# Editing a nanobody against subunit C of the TupCBA transporter

The target was subunit C of the ABC-type cobalamin/Fe3-siderophore transporter TupCBA from Gammaproteobacteria.

Target sequence, possibly a single domain: MISIKFRGIEKSFARRKILDCVDIELASGACLLLCGKNGSGKSTLLKILAGMERPDHAEIELGGKTYSWREAKKILLHKSIYLHQSPYLFEGSVWRNLDYPLSGARAARRSEIEYALEWADLAELADENVAHLSGGERQRVALARALLRKPQVMLLDEPTANMDTDSRQRTLSLLEQLKQEGIALVVVTHDPVHFIGKGEQRLMLQSGKLTTPEEPLVAGNISELKPVSKVGS

Starting nanobody, numbered sequentially along the chain: QLQLVESGGGLVQAGGSLRLSCTASGSSRTMGWFRQGPGKEREFVASIRVSSGKTYYVDSVKGRFTISRDNAKNTLYLQMNSLKSEDTAVYYCAAGEGMLPRDYDHWGKGTRVTVSS

Computed backbone of the complex, before any changes:
């Protein structure tokens, strides 16, 4: 079980303040949906949380100790995986891409890969060259590879963009399973309605600040809950 | 200290069926079956996520083997149909808190399955 608290994240590019004293907590089994307009700093924030982009200022609380971002950078990189919207896959087979993060004896790695292939519905594609995969299949390879690294945090940039309904549902199911394993998820998305489920917290990044959008309905007392019509946006 | 006891192994002709059972002394988030054939390393066969009931199978057994669980009896099953000689192995029941094979902390002693040609 982990909790990583970021406090006072500041970041500017060319005198433009992109992040202005942002606080955010990453907790085991939680999913944060990060929303906002293009150019609002969402990807920059994800990269800072992952240890990939240096902020102008941040304090990180981890394991009861407080660090600067620079002191925590290697720990953040070790504990987290950042997945770009178009995941990078190594040239070669699906199998090779899943074997890459593994160490140890060949037989043990084989069992790990075989499980991950079945988990991600990729078993029939194990020997397929990744250049031949659909976007949905490429995403599932990236998720299977991430599972095998056993990260504590996953930071996902538009993980369901440009997917048909079936591919999107498969990806969402895999993400829910990762959350149930205790992984902290941060998801940048333009379509938060696709991430239906209890426990997701929506955050809006606007003018360098994170805020919580108002919820139209709160399921606080199920015995008194009445049906409501959903409204599209 | 979770204890796992397998039963149901035996000799069966190719094409036949066999049902393995594993009684657990407590609960775990994930339960599964592994097997070790003659001269081979132990390999993943099937798993079930207890809370959701989701199941996973190694490709070589899909459509032939079915993993299931009786929550009331704390018992895990593996129904093995259309058995082949390459299914000959010692089958181990295992349990753990994570999804991956390396996350399994508790293992039974195993039950032997022999498939004659």
């Amino acid at each position: 079980m982990i909790s990583i608290k970021f406090r006072g994240i500041e970041k500017s590019f060319a005198r433009r303040k992109i992040l202005d004293c942002v606080d955010i907590e990453l907790a085991s089994g939680a999913c944060l949906l990060l929303c906002g307009k293009n150019g609002s700093g969402k990807s920059t924030l994800l990269k800072i949380l992952a240890g990939m982009e240096r902020p102008d200022h941040a304090e990180i609380e981890l394991g009861g100790k407080t660090y600067s971002w620079r002191e925590a950078k290697k720990i953040l990189l070790h504990k987290s995986i950042y997945l770009h919207q178009s995941p990078y896959l190594f040239e070669g087979s699906v199998w090779r891409n899943l074997d890459y993060p593994l160490s140890g004896a060949r037989a043990a790695r084989r069992s790990e890969i075989e499980y991950a292939l079945e988990w991600a519905d990729l078993a029939e594609l194990a020997d397929e060259n990744v250049a031949h995969l659909s976007g949905g299949e490429r995403q599932r390879v990236a998720l299977a590879r991430a599972l095998l690294r056993k990260p504590q945090v996953m930071l996902l940039d538009e993980p369901t963009a440009n997917m048909d309904t079936d591919s999107r549902q498969r990806t969402l199911s895999l993400l829910e399973q990762l959350k149930q394993e205790g992984i902290a998820l941060v998801v940048v998305t333009h379509d938060p309605v696709h991430f239906i489920g209890k426990g997701e917290q929506r955050l809006m990044l606007q003018s360098g600040k994170l805020t919580t959008p108002e919820e139209p309905l709160v399921a606080g007392n199920i015995s008194e809950l009445k049906p409501v019509s959903k409204v599209g946006s | 200290q979770l204890q796992l006891v397998e039963s149901g192994g035996g000799l069966v002709q190719a094409g036949g069926s066999l049902r393995l059972s594993c009684t657990a002394s407590g609960s775990s988030r994930t339960m599964g079956w592994f097997r070790q054939g003659p001269g081979k390393e132990r390999e993943f066969v099937a798993s079930i996520r207890v809370s959701s009931g989701k199941t996973y199978y190694v490709d070589s057994v899909k459509g032939r083997f079915t993993i299931s669980r009786d929550n009331a009896k704390n018992t895990l099953y593996l129904q093995m149909n259309s058995l082949k000689s390459e299914d000959t192995a010692v089958y181990y029941c295992a349990a753990g808190e994570g999804m991956l094979p390396r996350d399994y902390d508790h293992w039974g002693k195993g039950t032997r399955v022999t498939v004659s040609s």

All structures and binding outcomes here were predicted by computer, and none was measured.

## Trial 1: p.Ser47Glu

Binder Ser47 only grazed target Tyr115. The p.Ser47Glu variant was predicted to bind far worse than the starting design, which remained the template, the best design so far. No reliable binding arrangement emerged. A longer, charged side chain probably fitted poorly beside the aromatic ring.

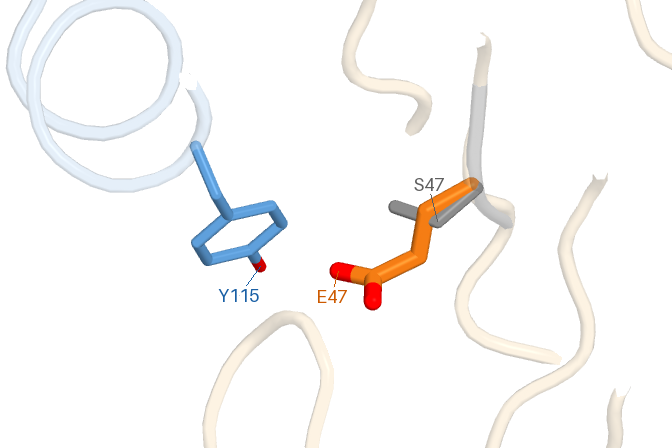
The p.Ser47Glu variant overlaid on the template's pose near target Tyr115, with the old side chain gray, the new one orange and target residues blue. These views use one predicted model apiece and draw its polar contacts as dashes; some don't hold up in repeat predictions, and the text doesn't count them.

## Trial 2: p.Met99Ile and p.Asp103Glu

Binder Met99 lay against target Tyr115, Trp119 and Glu181, while binder Asp103 formed a salt bridge with target Lys150. Together, p.Met99Ile and p.Asp103Glu had essentially no effect on predicted binding and were not kept.

Ile99 traded target Trp119 for Leu147 and lost a backbone hydrogen bond to Glu181, while Glu103 retained the bridge. Each position kept its chemical character, which may explain the tolerance.

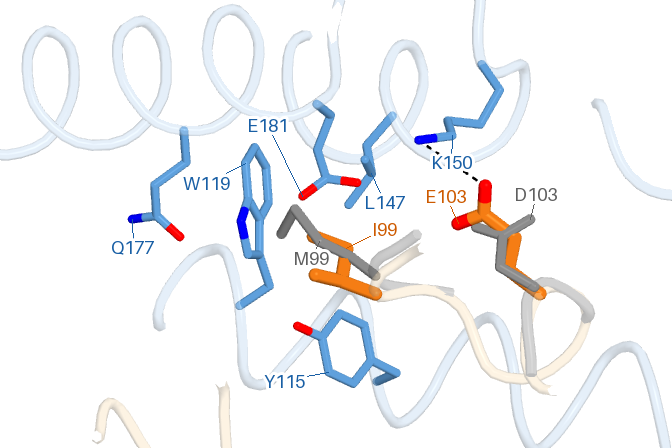
The p.Met99Ile and p.Asp103Glu edits with target Tyr115, Trp119, Leu147, Lys150 and Glu181.

## Trial 3: p.Tyr56Arg and p.Met99Arg

Binder Tyr56 and Met99 both touched target Tyr115 and Trp119. The variant with p.Tyr56Arg and p.Met99Arg was expected to lose much of its affinity and was dropped. It could not be placed confidently on the target. Burying two charges in this aromatic patch was probably costly, although neither edit was tested alone.

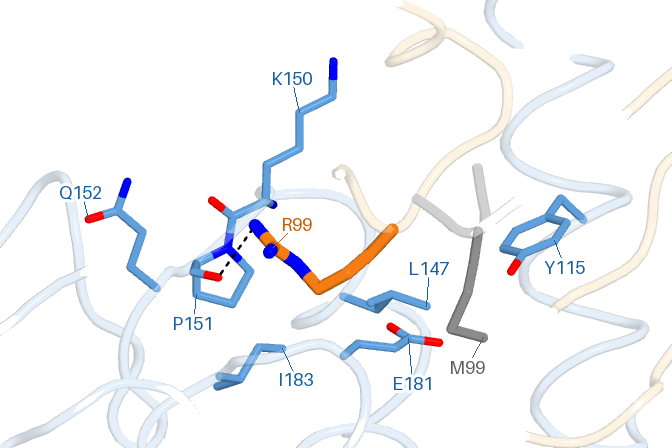
The p.Met99Arg edit with target Tyr115, Leu147, Lys150 and Glu181.

## Trial 4: p.Ser52Thr and p.Tyr56Phe

Binder Ser52 had no steady partner, whereas Tyr56 touched target Tyr115, Glu118 and Trp119 and hydrogen-bonded to Gln177. Given p.Ser52Thr and p.Tyr56Phe, the binder was predicted to bind better, and it became the template.

Thr52 just brushed target Gln180. Phe56 kept only the aromatic partners, target Tyr115 and Trp119. Removing the hydroxyl may have made the ring easier to bury, but this trial could not separate the edits.

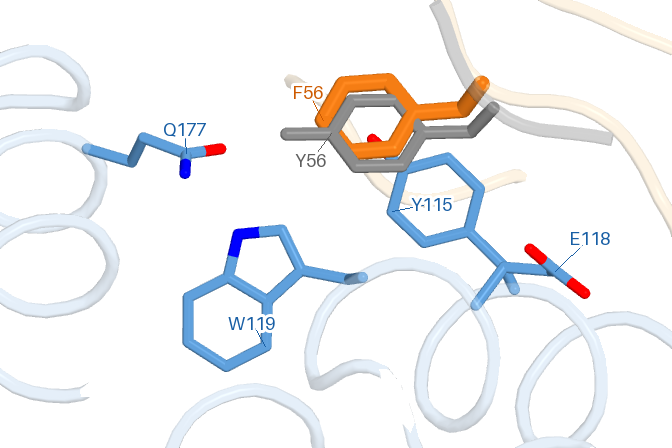
The p.Tyr56Phe edit with target Tyr115, Glu118, Trp119 and Gln177.

## Trial 5: p.Lys54Ser and p.Gly98Asn

Binder Lys54 rested on target Gln177, and binder Gly98 scarcely reached target Glu181. With p.Lys54Ser and p.Gly98Asn, the modelled interaction was weakened, so the template stood.

Ser54 had no stable contact, and Asn98 added none. Serine was perhaps too short to reach the target, or the loop may have needed glycine's flexibility.

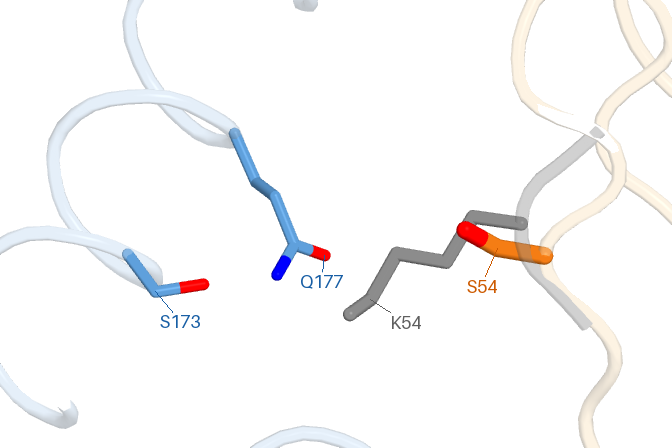
The p.Lys54Ser edit with target Ser173 and Gln177.

## Trial 6: p.Gly98Glu and p.Pro101Arg

Binder Gly98 lay near target Glu181, and binder Pro101 sat against the target helix at Ser111, Glu112 and Tyr115. For p.Gly98Glu with p.Pro101Arg, the prediction was far worse binding, and both were discarded.

The variant had no dependable pose. Glu98 may have repelled target Glu181, or arginine may have been too large for proline's place.

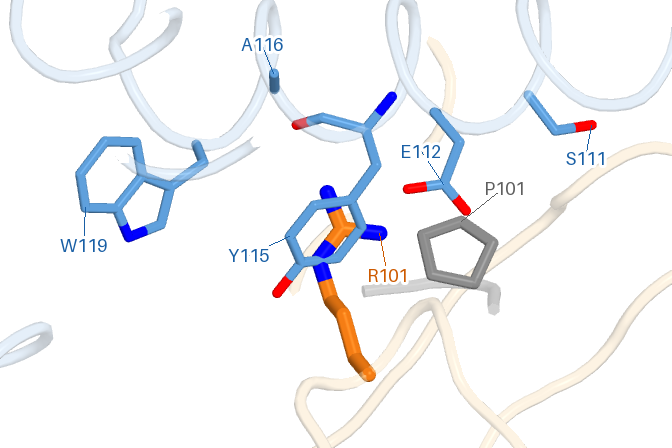
The p.Pro101Arg edit overlaid on the template's pose, with target Ser111, Glu112 and Tyr115.

## Trial 7: p.Met99Ile and p.Leu100Thr

Binder Met99 and Leu100 shared target Tyr115 and Leu147, and Leu100 also reached target Leu148 and Lys150. Combining p.Met99Ile and p.Leu100Thr greatly weakened predicted binding, and the pair was rejected.

No convincing complex emerged. Since Ile99 had been tolerated in trial 2, suspicion fell on threonine, a shorter, polar residue in a largely hydrophobic site.

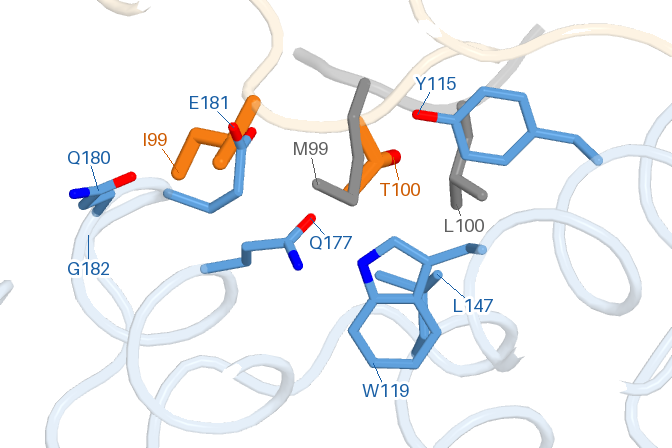
The p.Met99Ile and p.Leu100Thr edits overlaid on the template's pose, with target Tyr115, Trp119, Leu147 and Glu181.

## Trial 8: p.Lys54Gln and p.Asp103Glu

Binder Lys54 touched target Gln177, and binder Asp103 paired with target Lys150. The variant with p.Lys54Gln and p.Asp103Glu was expected to gain affinity and became the template.

Gln54 hydrogen-bonded to target Gln177, as two amides readily can. Glu103 kept the salt bridge and also lay along target Lys150, though near the like-charged Glu181. Binder Arg102 lost its contact with that lysine, possibly easing repulsion. Neither edit could be credited from this trial alone.

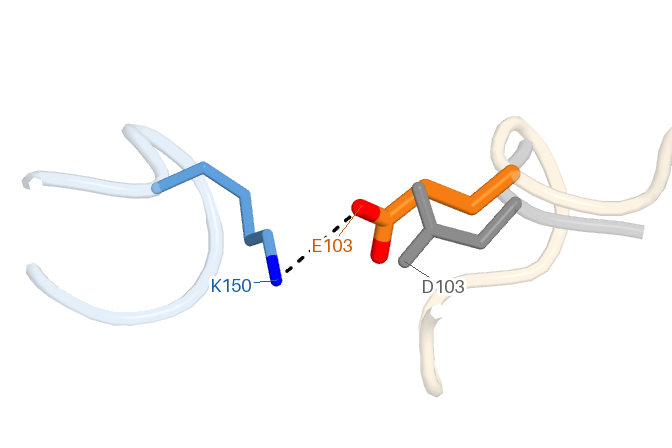
The p.Asp103Glu edit with target Lys150.

## Trial 9: p.Glu103Tyr

Binder Glu103 now held the salt bridge to target Lys150. If given p.Glu103Tyr, the binder was predicted to bind far worse, so glutamate stayed. The variant's placement was uncertain, but a bulky, neutral ring presumably could not replace the charge pair.

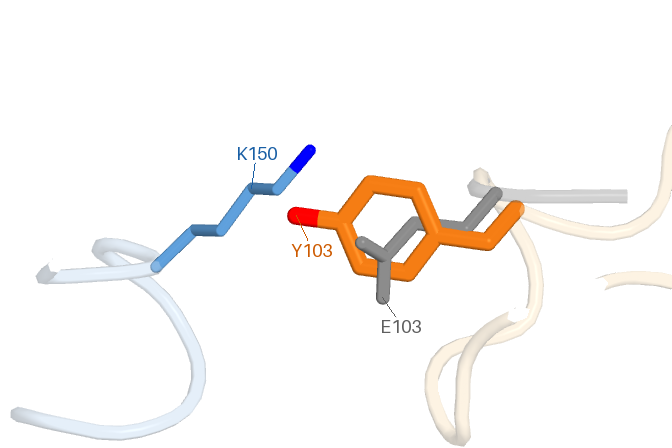
The p.Glu103Tyr edit with target Lys150.

## Trial 10: p.Ser47Leu and p.Glu103Phe

Binder Ser47 skimmed target Tyr115, while binder Glu103 engaged target Lys150. In the variant with p.Ser47Leu and p.Glu103Phe, the computed interaction was greatly weakened, and neither edit was kept.

Again no trustworthy pose appeared. Crowding at position 47 and loss of the acid at 103 were both plausible causes, echoing trials 1 and 9.

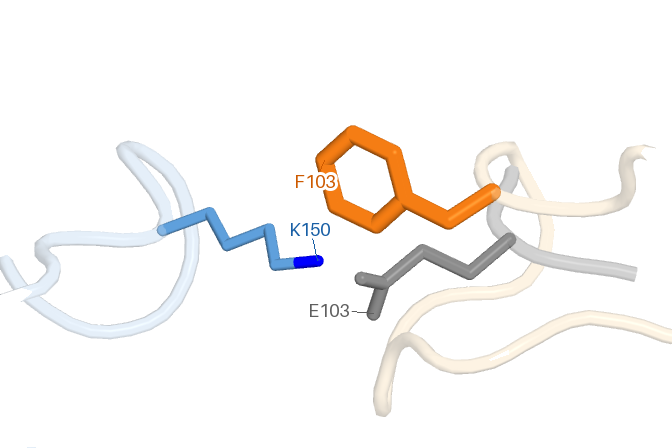
The p.Glu103Phe edit with target Lys150.

## Trial 11: p.Tyr104Leu

Binder Tyr104 made no lasting contact with the target. The p.Tyr104Leu variant was predicted to bind better and became the template.

Leu104 had no steady partner either, so direct contacts did not explain the gain. Elsewhere, binder Phe56 and Asp59 reached target Glu114, the aspartate through a backbone hydrogen bond despite their like charges. Binder Glu41 and Phe44 gave up some contacts. The edit may have let the nanobody settle at a different angle.

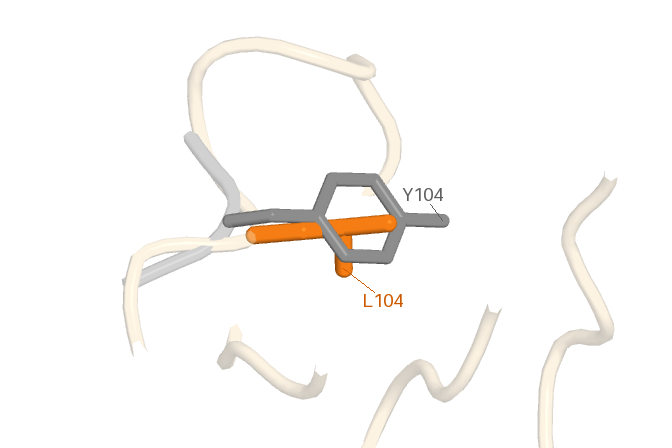
The p.Tyr104Leu edit, with no target residue near enough to be drawn.

## Trial 12: p.Pro101Phe

Binder Pro101 nestled against target Ser111, Glu112 and Tyr115. The p.Pro101Phe edit sharply weakened predicted binding and was dropped.

Phe101 gained a backbone hydrogen bond to target Glu112 but lost Tyr115. Binder Phe56 also left target Glu114, and binder Asp59 lost its hydrogen bond there. Together with trial 6, this suggested that the site favored proline's compact, rigid ring.

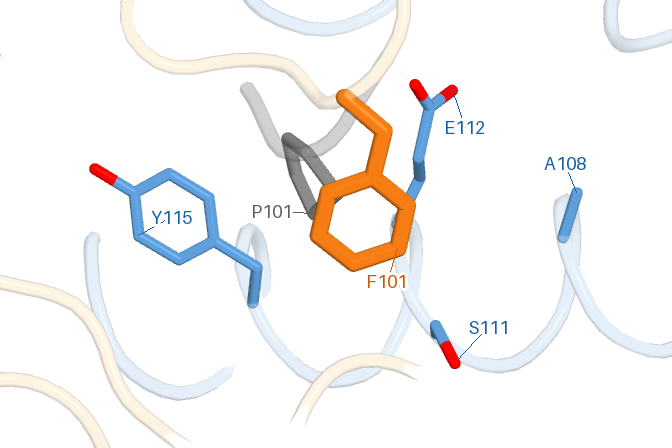
The p.Pro101Phe edit with target Ala108, Ser111, Glu112 and Tyr115.

## Trial 13: p.Glu103Asp

Binder Glu103 bridged to target Lys150 while lying close to target Glu181. The p.Glu103Asp variant was expected to keep about the affinity of the template, which stayed unchanged.

Asp103 preserved the bridge but shed both the extra packing and the nearby like charge. Charge apparently mattered more than length, hinting that Gln54 had driven the gain in trial 8.

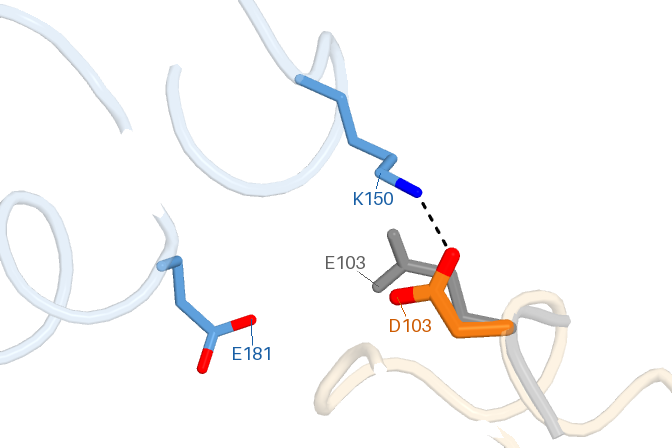
The p.Glu103Asp edit with target Lys150 and Glu181.

## Trial 14: p.Leu100Val

Binder Leu100 spanned target Tyr115, Leu147, Leu148 and Lys150. Given p.Leu100Val, the binder was predicted to bind far worse, so leucine stayed.

Val100 reached only target Tyr115 and Leu147, and binder Pro101 lost target Ser111. Valine is hydrophobic but about threonine's size, so insufficient reach could explain both this result and trial 7.

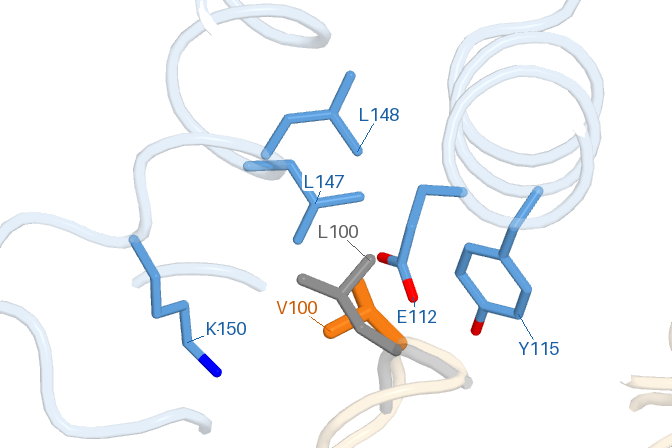
The p.Leu100Val edit with target Tyr115, Leu147, Leu148 and Lys150.

## Trial 15: p.Arg29Tyr and p.Met99Pro

Binder Arg29 hydrogen-bonded to the backbone of target Gln180 and formed a salt bridge with Glu181. Binder Met99 supplemented its packing with backbone hydrogen bonds to target Tyr115 and Glu181. With p.Arg29Tyr and p.Met99Pro, the modelled interaction was severely weakened, and the template stood.

Tyr29 had no steady partner. Pro99, which lacks a backbone NH, lost both hydrogen bonds as well as target Trp119 and Leu147. Either edit could have been responsible.

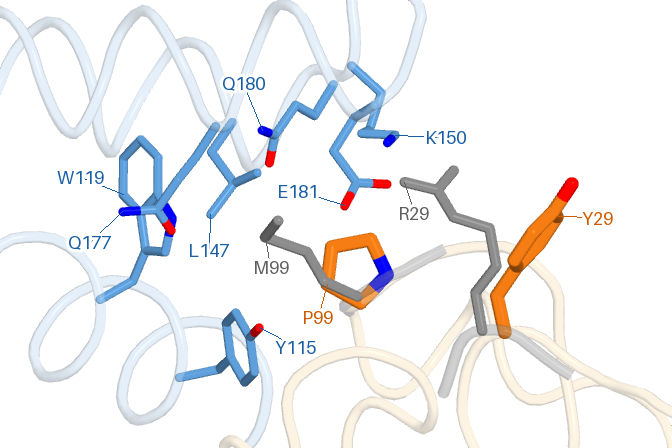
The p.Met99Pro and p.Arg29Tyr edits with target Tyr115, Trp119, Leu147, Gln180 and Glu181.

## Trial 16: p.Phe56Tyr

Binder Phe56 lay across target Glu114, Tyr115 and Glu118. For p.Phe56Tyr, the prediction was worse binding, so phenylalanine stayed.

Tyr56 exchanged target Glu114 for Trp119 and made no hydrogen bond to the target. This reversal isolated the hydroxyl and supported the inference from trial 4 that burying it cost more than it returned.

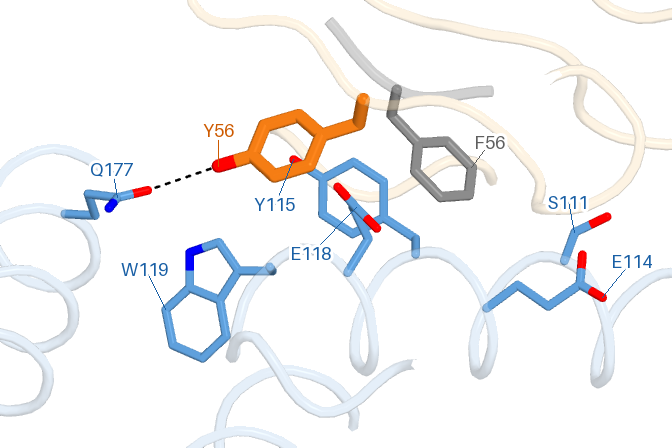
The p.Phe56Tyr edit with target Glu114, Tyr115, Glu118 and Trp119.

## Trial 17: p.Arg29His and p.Arg102Tyr

Binder Arg29 held target Gln180 and Glu181. Binder Arg102 formed a salt bridge with target Glu112 and hydrogen-bonded to the backbone of Leu148. Together, p.Arg29His and p.Arg102Tyr greatly weakened predicted binding and were rejected.

His29 made no stable contact. Tyr102 touched target Ala108 and Glu112 but lost the bridge and the bond to Leu148. Binder Asp59 and Met99 each lost a backbone hydrogen bond too. Removing two positive charges facing target acids was the likely cause, though each one's share was unknown.

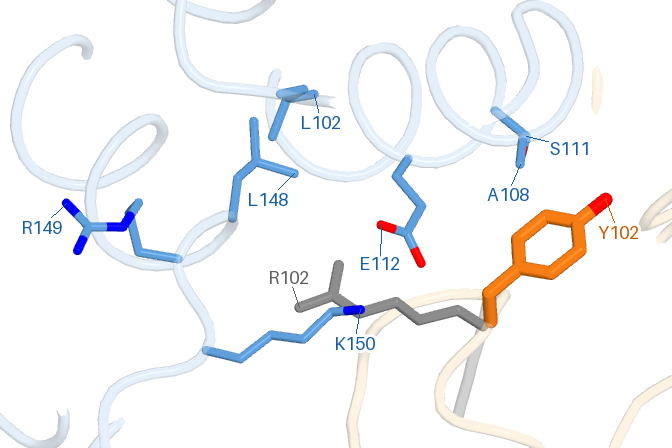
The p.Arg102Tyr edit with target Ala108, Glu112 and Leu148.

## The final design and what the target favored

The best design came from trial 11 and carried p.Ser52Thr, p.Lys54Gln, p.Tyr56Phe, p.Asp103Glu and p.Tyr104Leu. It was predicted to bind far better than the start, with a confidently modelled interface.

Final sequence: QLQLVESGGGLVQAGGSLRLSCTASGSSRTMGWFRQGPGKEREFVASIRVSTGQTFYVDSVKGRFTISRDNAKNTLYLQMNSLKSEDTAVYYCAAGEGMLPRELDHWGKGTRVTVSS

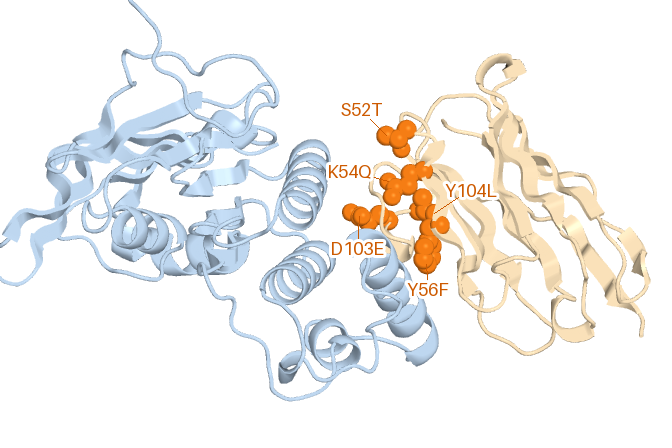
The final complex, with the target pale blue, the binder pale orange and side chains that differ from the start as orange spheres.

The predictions favored a hydrophobic core around target Tyr115, built from binder Phe56, Met99, Leu100 and Pro101. Position 56 preferred a ring without a hydroxyl, 100 leucine's reach, and 101 compact proline. Position 99 accepted isoleucine in one paired trial.

Around that core, they favored complementary charges: binder Arg102 with target Glu112, binder Arg29 with target Glu181, and either acid at binder position 103 with target Lys150. Binder Arg49 and Lys62, never edited, added bridges to target Glu181 and Glu118, respectively. Binder Leu104 seemed to help indirectly, while Gln54 and Thr52 were favored only as members of paired edits.

The predictions argued against shortening binder Leu100, enlarging Pro101 or putting an aromatic ring at 103, and against glutamate at 47. On the weaker evidence of paired edits, they also disfavored leucine at 47, arginine in the core, proline at 99, and replacing Gly98, Arg29 or Arg102.